The target is the IS66 family insertion sequence element accessory protein TnpB, from Pseudomonadota.

Target sequence: MFGPPPGTRVYLACGATDMRKGFDGLAAQVQTVLSQDPYSGAVFCFRGRRGDLLKILVWDGQGLVLVAKRLEKGRFVWPQATGGVVSLTPAMLSMLLEGIDWRMPAWTARPEVVG

Starting antibody Fv, numbered sequentially along each chain: VH: QVQLQQSGPRLVRPSQTLSLTCAISGDSVTKSGVGWNWIRQSPSRGLEWLGYTIYSNSWLNDYAVSVKSRITVNPDTSRNQFTLQLNSVTPEDTALYYCARLRLPIGFEYWGQGTLVTVSS VL: QSALTQPASVSGSPGQSITISCTGTSSNIGNLDLVSWYQQHPDKAPKVLLYYVNKRPSGVSSRFSGSKSGNTASLTISGLQAEDQADYHCSSLGSDEAGVFGGGTKLTVL

Here is the predicted structure of the unmutated complex.
């Protein structure tokens, strides 16, 4: 189970990330593109171009931890701006990790509409 | 069809604990990917998000900074409901309280009917 | 300082178009599309009017439209009708610790 402690800063890299990047590649992206400290203990989230793959990078005090999640159906809701960063609350990260289905045709067919 | 039905007292004295309940029908409080929220409204502050609970293999909570030291939101899976407890209330906690289900990207898609709570001696 | 700012009130005559603004920051409006609008009639709970900047839930009239430019989201109501008289709230589900909701806008139909 993944859920950062309360008060943890969670940052999302806007736009698509080259998901071939590993620990060092993503840490470099945090430093050079996002202008953040990858060793701060903050949680950094990245989404691939297809939108179904998420990578999460965090420094735990002893090492970088990299977690990957791929949705079986649907795509992650993600900010559109290129090269930017936004932050989320830990609770919003938890909702993101549950793999919200955003495919627009499926939304109109789902029974979850406001009544 | 999802419906949220609120209950709880309308008058609470200062320094006491405000407790409200939101009963869920047409859905489960353990539904994946949704948050169960409390929001209040007053003329001076407008709509103010207070906090939520969400089920994701375990229960997670998040609370607004303004009330974080005094608030608890708890699920009750046996009754399919969730509760608000706000400790040490003052007259500034007088407001119309709503429960709401949060689902991305829609937002607060289902709301309870509202409970006007007055905090006074 | 990530509070979402809305005008306190706007007014228009039947048949006109009006626009309500919601201004935030790059982190809650500019770079994040989790922006919703809520309509609230007196003595009723808010109702989702628009989400994801400009998407309408089932049952919401096409007279309601949304847009975003820079750090400002906008709700436009065309063909204004008497029943549109209500409070309108914007929200962002970003990292803004204080500003899930804007201050609200009272729309008066003249």
């Amino acid at each position: 189970m993944f859920g950062p402690p309360p008060g943890t800063r969670v940052y999302l890299a806007c736009g698509a990330t080259d998901m071939r990047k590993g620990f060092d590649g993503l840490a470099a992206q945090v430093q050079t593109v996002l202008s953040q400290d990858p060793y701060s203990g903050a949680v950094f989230c990245f989404r691939g171009r297809r939108g179904d793959l998420l990578k999460i990078l965090v420094w735990d005090g002893q090492g970088l931890v990299l977690v990957a999640k791929r949705l079986e159906k649907g795509r992650f809701v993600w900010p559109q701006a290129t090269g930017g960063v936004v932050s989320l609350t830990p609770a919003m990260l938890s909702m993101l990790l549950e793999g919200i289905d955003w495919r627009m045709p499926a939304w109109t067919a789902r029974p979850e509409v406001v009544g | 069809q999802v419906q949220l039905q609120q209950s709880g007292p309308r008058l609470v004295r200062p320094s006491q604990t405000l407790s409200l309940t939101c009963a869920i029908s047409g859905d489960s409080v353990t539904k994946s990917g949704v948050g169960w929220n409390w929001i209040r409204q007053s003329p001076s502050r407008g709509l103010e998000w207070l906090g939520y609970t969400i089920y994701s293999n375990s229960w997670l909570n998040d609370y607004a900074v303004s009330v974080k030291s005094r608030i608890t939101v708890n699920p009750d899976t046996s009754r399919n409901q969730f509760t608000l407890q706000l400790n040490s209330v003052t007259p500034e906690d007088t407001a119309l309280y709503y429960c709401a289900r949060l689902r991305l990207p829609i937002g607060f898609e289902y709301w309870g009917q509202g409970t006007l709570v007055t905090v006074s001696s | 300082q990530s509070a979402l700012t809305q005008p306190a009130s706007v007014s228009g005559s039947p048949g006109q178009s009006i626009t309500i603004s919601c201004t935030g920051t790059s982190s809650n409006i500019g770079n994040l599309d989790l922006v919703s609008w809520y309509q609230q009639h007196p003595d009723k709970a808010p109702k989702v009017l628009l989400y994801y900047v400009n998407k309408r839930p089932s049952g919401v009239s096409s007279r309601f439209s949304g847009s975003k430019s820079g750090n400002t989201a906008s709700l436009t109501i065309s063909g204004l009708q008497a029943e549109d008289q209500a409070d309108y709230h914007c929200s962002s589900l970003g990292s803004d610790e204080a500003g899930v909701f804007g201050g609200g806008t009272k729309l008066t139909v003249l």

All structures and outcomes here are computed, so each verdict comes from a prediction rather than an assay.

The starting design has no reliable pose from which to read contacts. Are heavy-chain N to S at position 57 and light-chain L to F at position 32 bad news for binding?

No, predicted binding improves greatly, and this becomes the current lead. Light-chain F32 rests against target W78, P79 and V86, while heavy-chain S57 makes no steady contact. The ring plausibly anchors this hydrophobic patch, though neither replacement is tested alone.

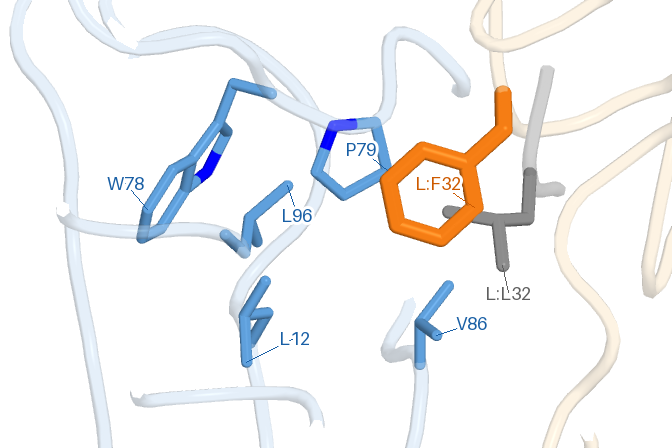
Light-chain L to F at position 32 (old side chain gray, new orange), with target L12, W78, P79, V86 and L96 in blue. In every panel, a dashed line is a polar contact in that particular model; some don't hold up in repeat predictions, and the text doesn't count them.

Light-chain N31 forms a backbone-to-backbone hydrogen bond with target Q80, and light-chain D96 grazes target T89 and M92. What word describes the effect of N to D at position 31 with D to G at position 96?

Improvement, as predicted, and both carry forward. D31 keeps the bond, G96 grazes target T89, and light-chain Y51 loses a hydrogen bond to target R103. These contacts do not explain the gain.

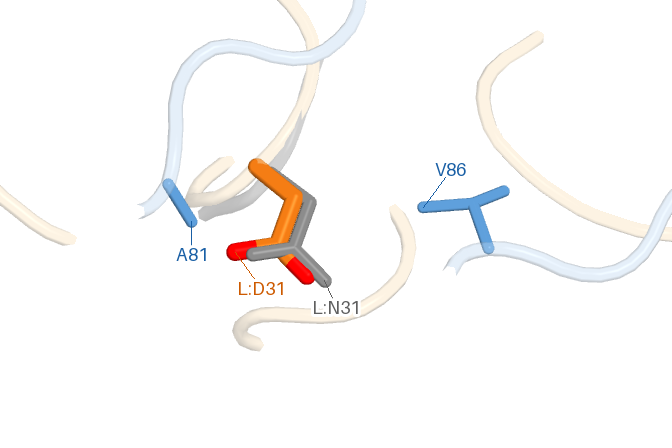
Light-chain N to D at position 31, with target A81 and V86.

Heavy-chain S32 hydrogen-bonds to target E98, and light-chain D31 to target Q80. What do you predict for heavy-chain S to P at position 32 with light-chain D to L at position 31?

Much weaker predicted engagement, with no reliable pose. Proline lacks serine's hydrogen-bond donors and leucine removes a charge, so either could contribute.

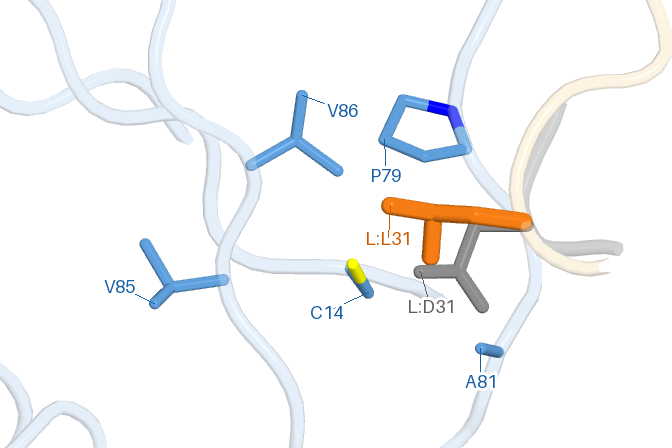
Light-chain D to L at position 31, laid onto the earlier pose near target P79, A81 and V86.

Heavy-chain G35 brushes target M95, while heavy-chain Y52 lies against target A91 and M95 and hydrogen-bonds to the M92 backbone. How does binding shift, if at all, with G to W at position 35 and Y to T at position 52?

Predicted binding shifts sharply downward, and no dependable pose emerges. Tryptophan may crowd the site, and threonine is probably too short to replace tyrosine's contacts.

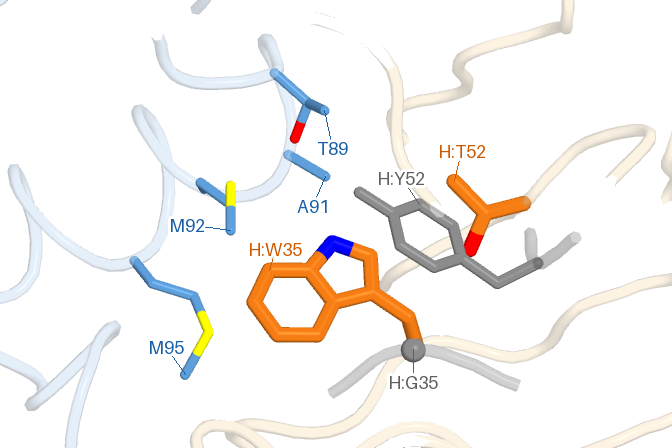
Heavy-chain Y to T at position 52 and G to W at position 35, with target A91, M92 and M95.

Heavy-chain L60 nestles against target P6, P90 and A91, and light-chain D31 bonds to target Q80. Are L to F at position 60 and D to S at position 31 tolerated?

No, much predicted affinity is lost. The pose moves, and F60 only skims target P4 and A91, although S31 keeps the backbone bond. The ring may fit poorly in leucine's place.

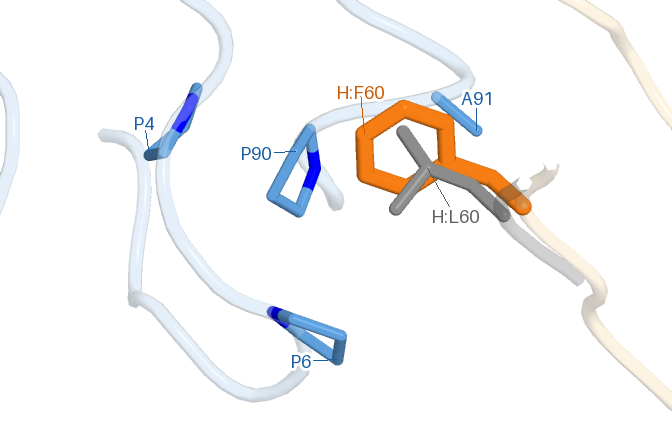
Heavy-chain L to F at position 60, with target P4, P6, P90 and A91.

Starting from those same leucine and aspartate contacts, is heavy-chain L to K at position 60 with light-chain D to N at position 31 affinity-enhancing, affinity-reducing or neutral?

Strongly affinity-reducing, as modelled. K60 retains only target A91, N31 lacks the backbone bond, and heavy-chain hydrogen bonds to target S94 and E98 are lost or rearranged. An earlier lead accommodates N31, so charged lysine on a nonpolar patch is the likelier cause.

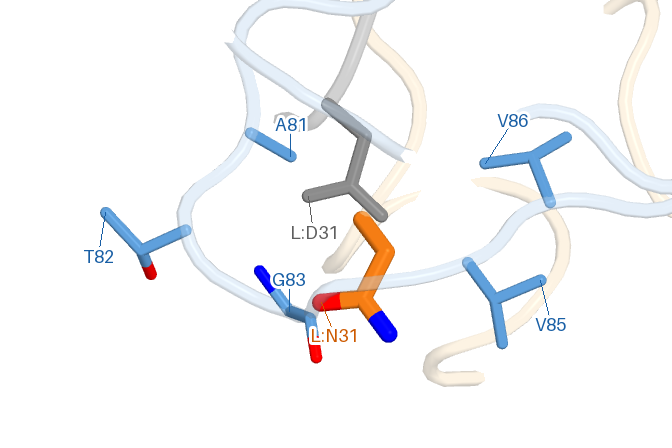
Light-chain D to N at position 31, with target A81, V85 and V86.

Heavy-chain G35 lightly touches target M95, and light-chain D31 pairs with target Q80. Are G to Y at position 35 and D to E at position 31 bad news?

Yes, predicted binding is far worse, and the pose becomes uncertain. As with tryptophan, position 35 may lack room for a ring, though the glutamate could also matter.

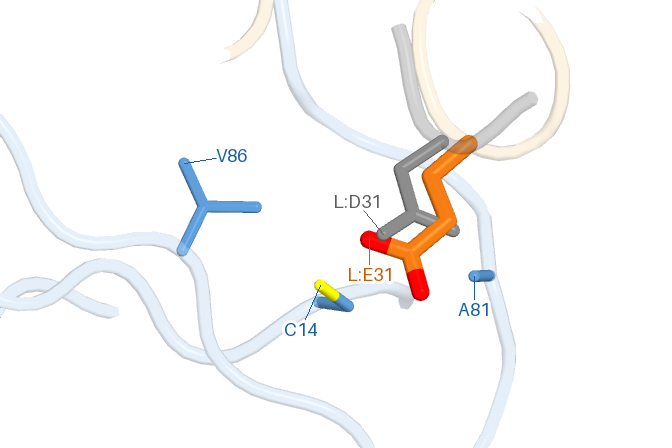
Light-chain D to E at position 31, laid onto the earlier pose near target C14, A81 and V86.

Heavy-chain I54 contacts target A91 and M95, while light-chain G94 has no steady partner. What word sums up I to M at position 54 with G to L at position 94?

Decline, and a large one in predicted binding. The binder cannot be placed reliably. Losing isoleucine's branched shape or glycine's flexibility might disturb the loops.

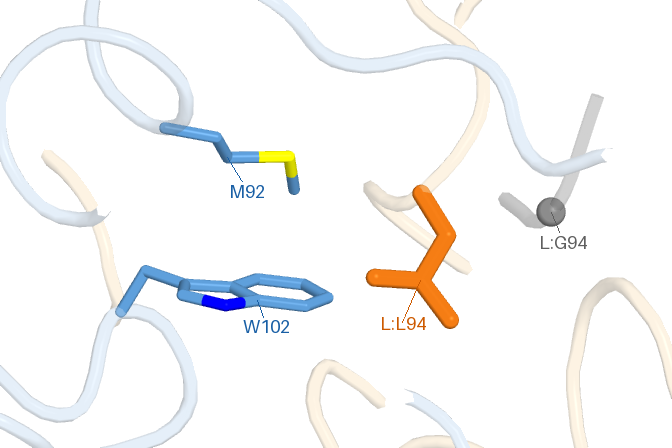
Light-chain G to L at position 94, with target M92 and W102.

Neither heavy-chain I106 nor E109 consistently touches the target. What do you expect from I to Y at position 106 with E to Q at position 109?

Stronger predicted engagement, making this the current lead. Y106 just reaches target W102, and Q109 makes no steady contact. Light-chain Y52 gains target D101 and R103, and heavy-chain I54 gains target S94, while other heavy-chain contacts with target S94, E98 and G99 disappear. The benefit may be indirect.

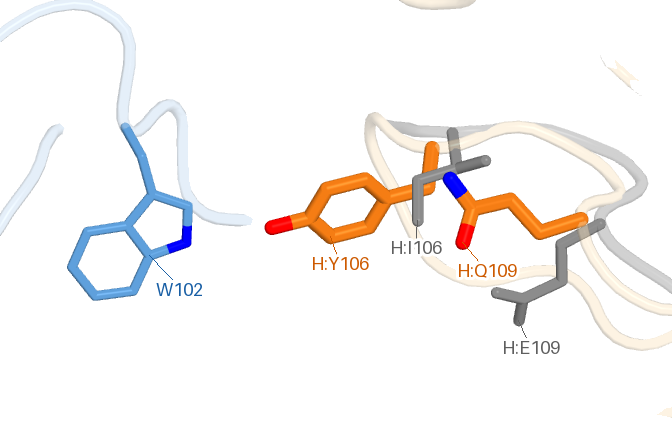
Heavy-chain I to Y at position 106 and E to Q at position 109, with target W102.

Light-chain G30 skims target Q80, while light-chain F32 sits among target L12, V77, W78, P79, V86, L88 and L96. How does binding respond to G to Y at position 30 with F to M at position 32?

It shifts far downward in the prediction. The pose changes, neither new residue holds a contact, and heavy-chain I54 and L60 lose packing. Removing the aromatic anchor probably contributes.

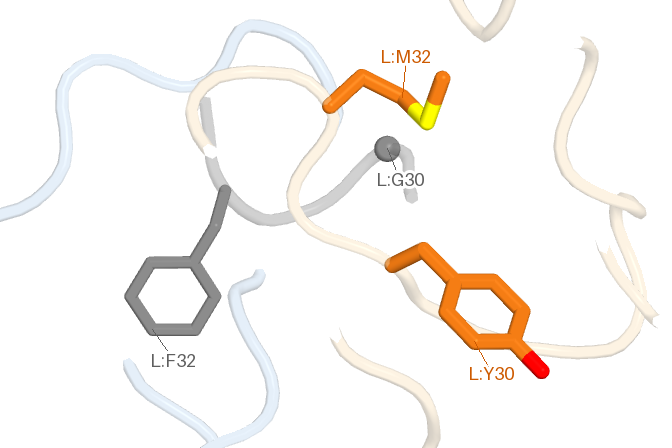
Light-chain F to M at position 32 and G to Y at position 30, with the old binder laid onto the new pose.

Heavy-chain S32 bonds to target E98, and light-chain F32 fills its hydrophobic patch. Does affinity survive heavy-chain S to P at position 32 with light-chain F to M at position 32?

No, predicted affinity falls. The proline merely grazes target E98, and the methionine keeps only target P79. Both sites plausibly suffer, though less than in the earlier steps containing either replacement.

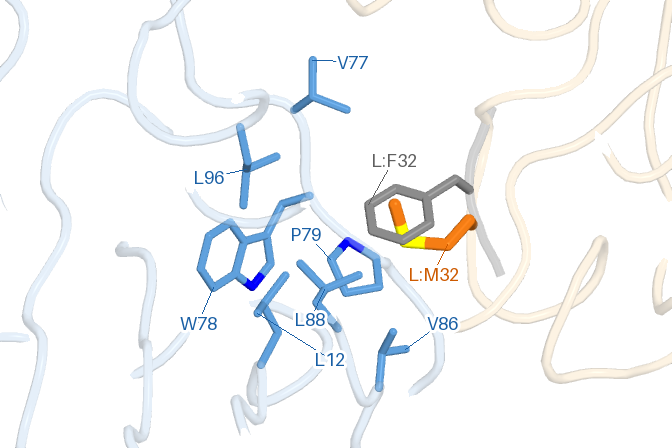
Light-chain F to M at position 32, with target residues including W78, P79 and V86.

Heavy-chain I54 meets target A91, S94 and M95, and heavy-chain L60 meets target P6, P90 and A91. How would you categorise I to F at position 54 with L to K at position 60?

Strongly affinity-reducing, by computation, with a displaced pose. F54 keeps the same partners, while K60 touches target A91 and S94 but leaves both prolines. Lost nonpolar packing again seems a likely cost.

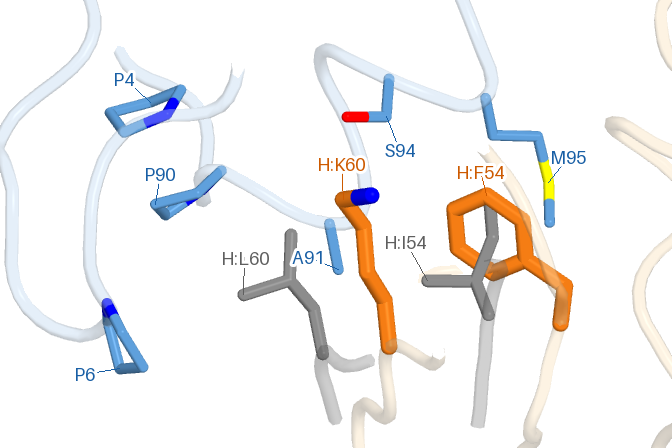
Heavy-chain I to F at position 54 and L to K at position 60, with target P6, P90, A91, S94 and M95.

Heavy-chain I54 lies along the target helix at A91, S94 and M95, and light-chain G96 brushes target T89 and M92. Are I to P at position 54 and G to E at position 96 bad news?

Yes, predicted binding drops steeply, leaving no trustworthy pose. Proline may distort its loop, and glutamate restores a charge that could be unhelpful.

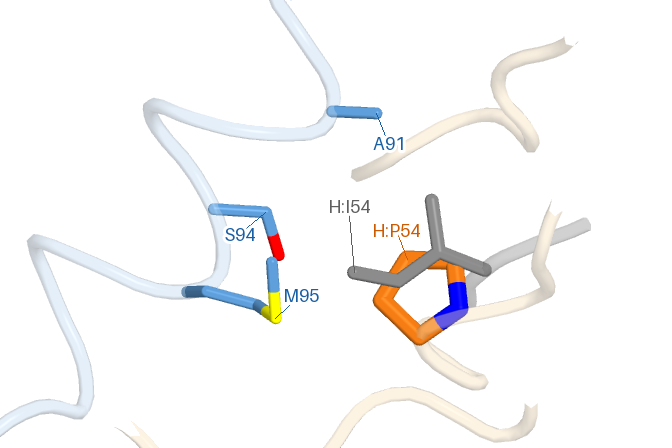
Heavy-chain I to P at position 54, with target A91, S94 and M95.

Heavy-chain L60 covers target P6, P90 and A91, while light-chain Y52 hydrogen-bonds to target D101 and leans on it and R103. What word fits heavy-chain L to F at position 60 with light-chain Y to L at position 52?

Decline, in predicted binding. F60 keeps only target A91, and L52 contacts target V77 instead. Losing the proline contacts and tyrosine's hydrogen bond could each contribute.

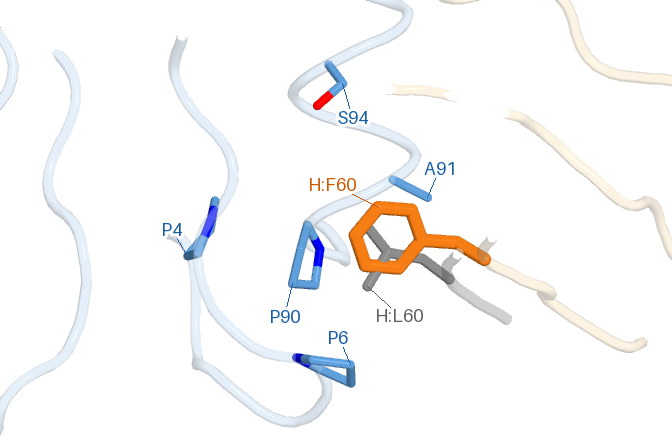
Heavy-chain L to F at position 60, with target P6, P90, A91 and S94.

Heavy-chain G33 grazes target S94, M95 and E98, while light-chain K55 lies against the similarly charged target R103. What do you predict for G to N at position 33 with K to Y at position 55?

Weaker predicted engagement. N33 meets target S94 and E98, Y55 meets target W102 and R103, and heavy-chain R103 gains a salt bridge to target E98. However, light-chain Y52 loses target D101 and heavy-chain I54 loses target S94, which may outweigh the additions.

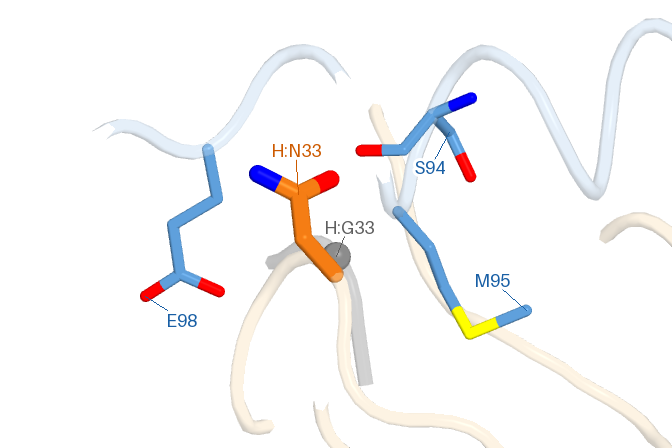
Heavy-chain G to N at position 33, with target S94, M95 and E98.

The best design carries heavy-chain S57, Y106 and Q109 with light-chain D31, F32 and G96. It ranks far above the start, with a moderately confident predicted interface.

Its sequence: VH: QVQLQQSGPRLVRPSQTLSLTCAISGDSVTKSGVGWNWIRQSPSRGLEWLGYTIYSSSWLNDYAVSVKSRITVNPDTSRNQFTLQLNSVTPEDTALYYCARLRLPYGFQYWGQGTLVTVSS VL: QSALTQPASVSGSPGQSITISCTGTSSNIGDFDLVSWYQQHPDKAPKVLLYYVNKRPSGVSSRFSGSKSGNTASLTISGLQAEDQADYHCSSLGSGEAGVFGGGTKLTVL

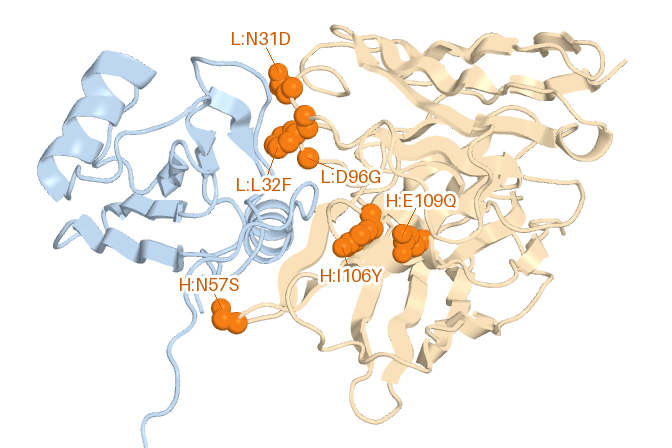
The final complex, with the target pale blue, the binder pale orange and side chains differing from the start as orange spheres.

Because replacements come in pairs, individual preferences remain inferences. In the light chain, the predictions favor aromatic F32 in the hydrophobic patch around target W78, D31 pairing its backbone with target Q80, and Y52 hydrogen-bonding to target D101. In the heavy chain, they favor aromatic Y52 and branched I54 against target A91 and M95, aliphatic L60 against target P6 and P90, and small, polar S32 beside target E98. Heavy-chain L102 and L104, never varied, add packing on target M95.

The predictions disfavor variants with rings at heavy-chain 35, lysine or phenylalanine at heavy-chain 60, proline at heavy-chain 32 or 54, or methionine at light-chain 32. They also favor keeping established contacts over adding new ones at their expense.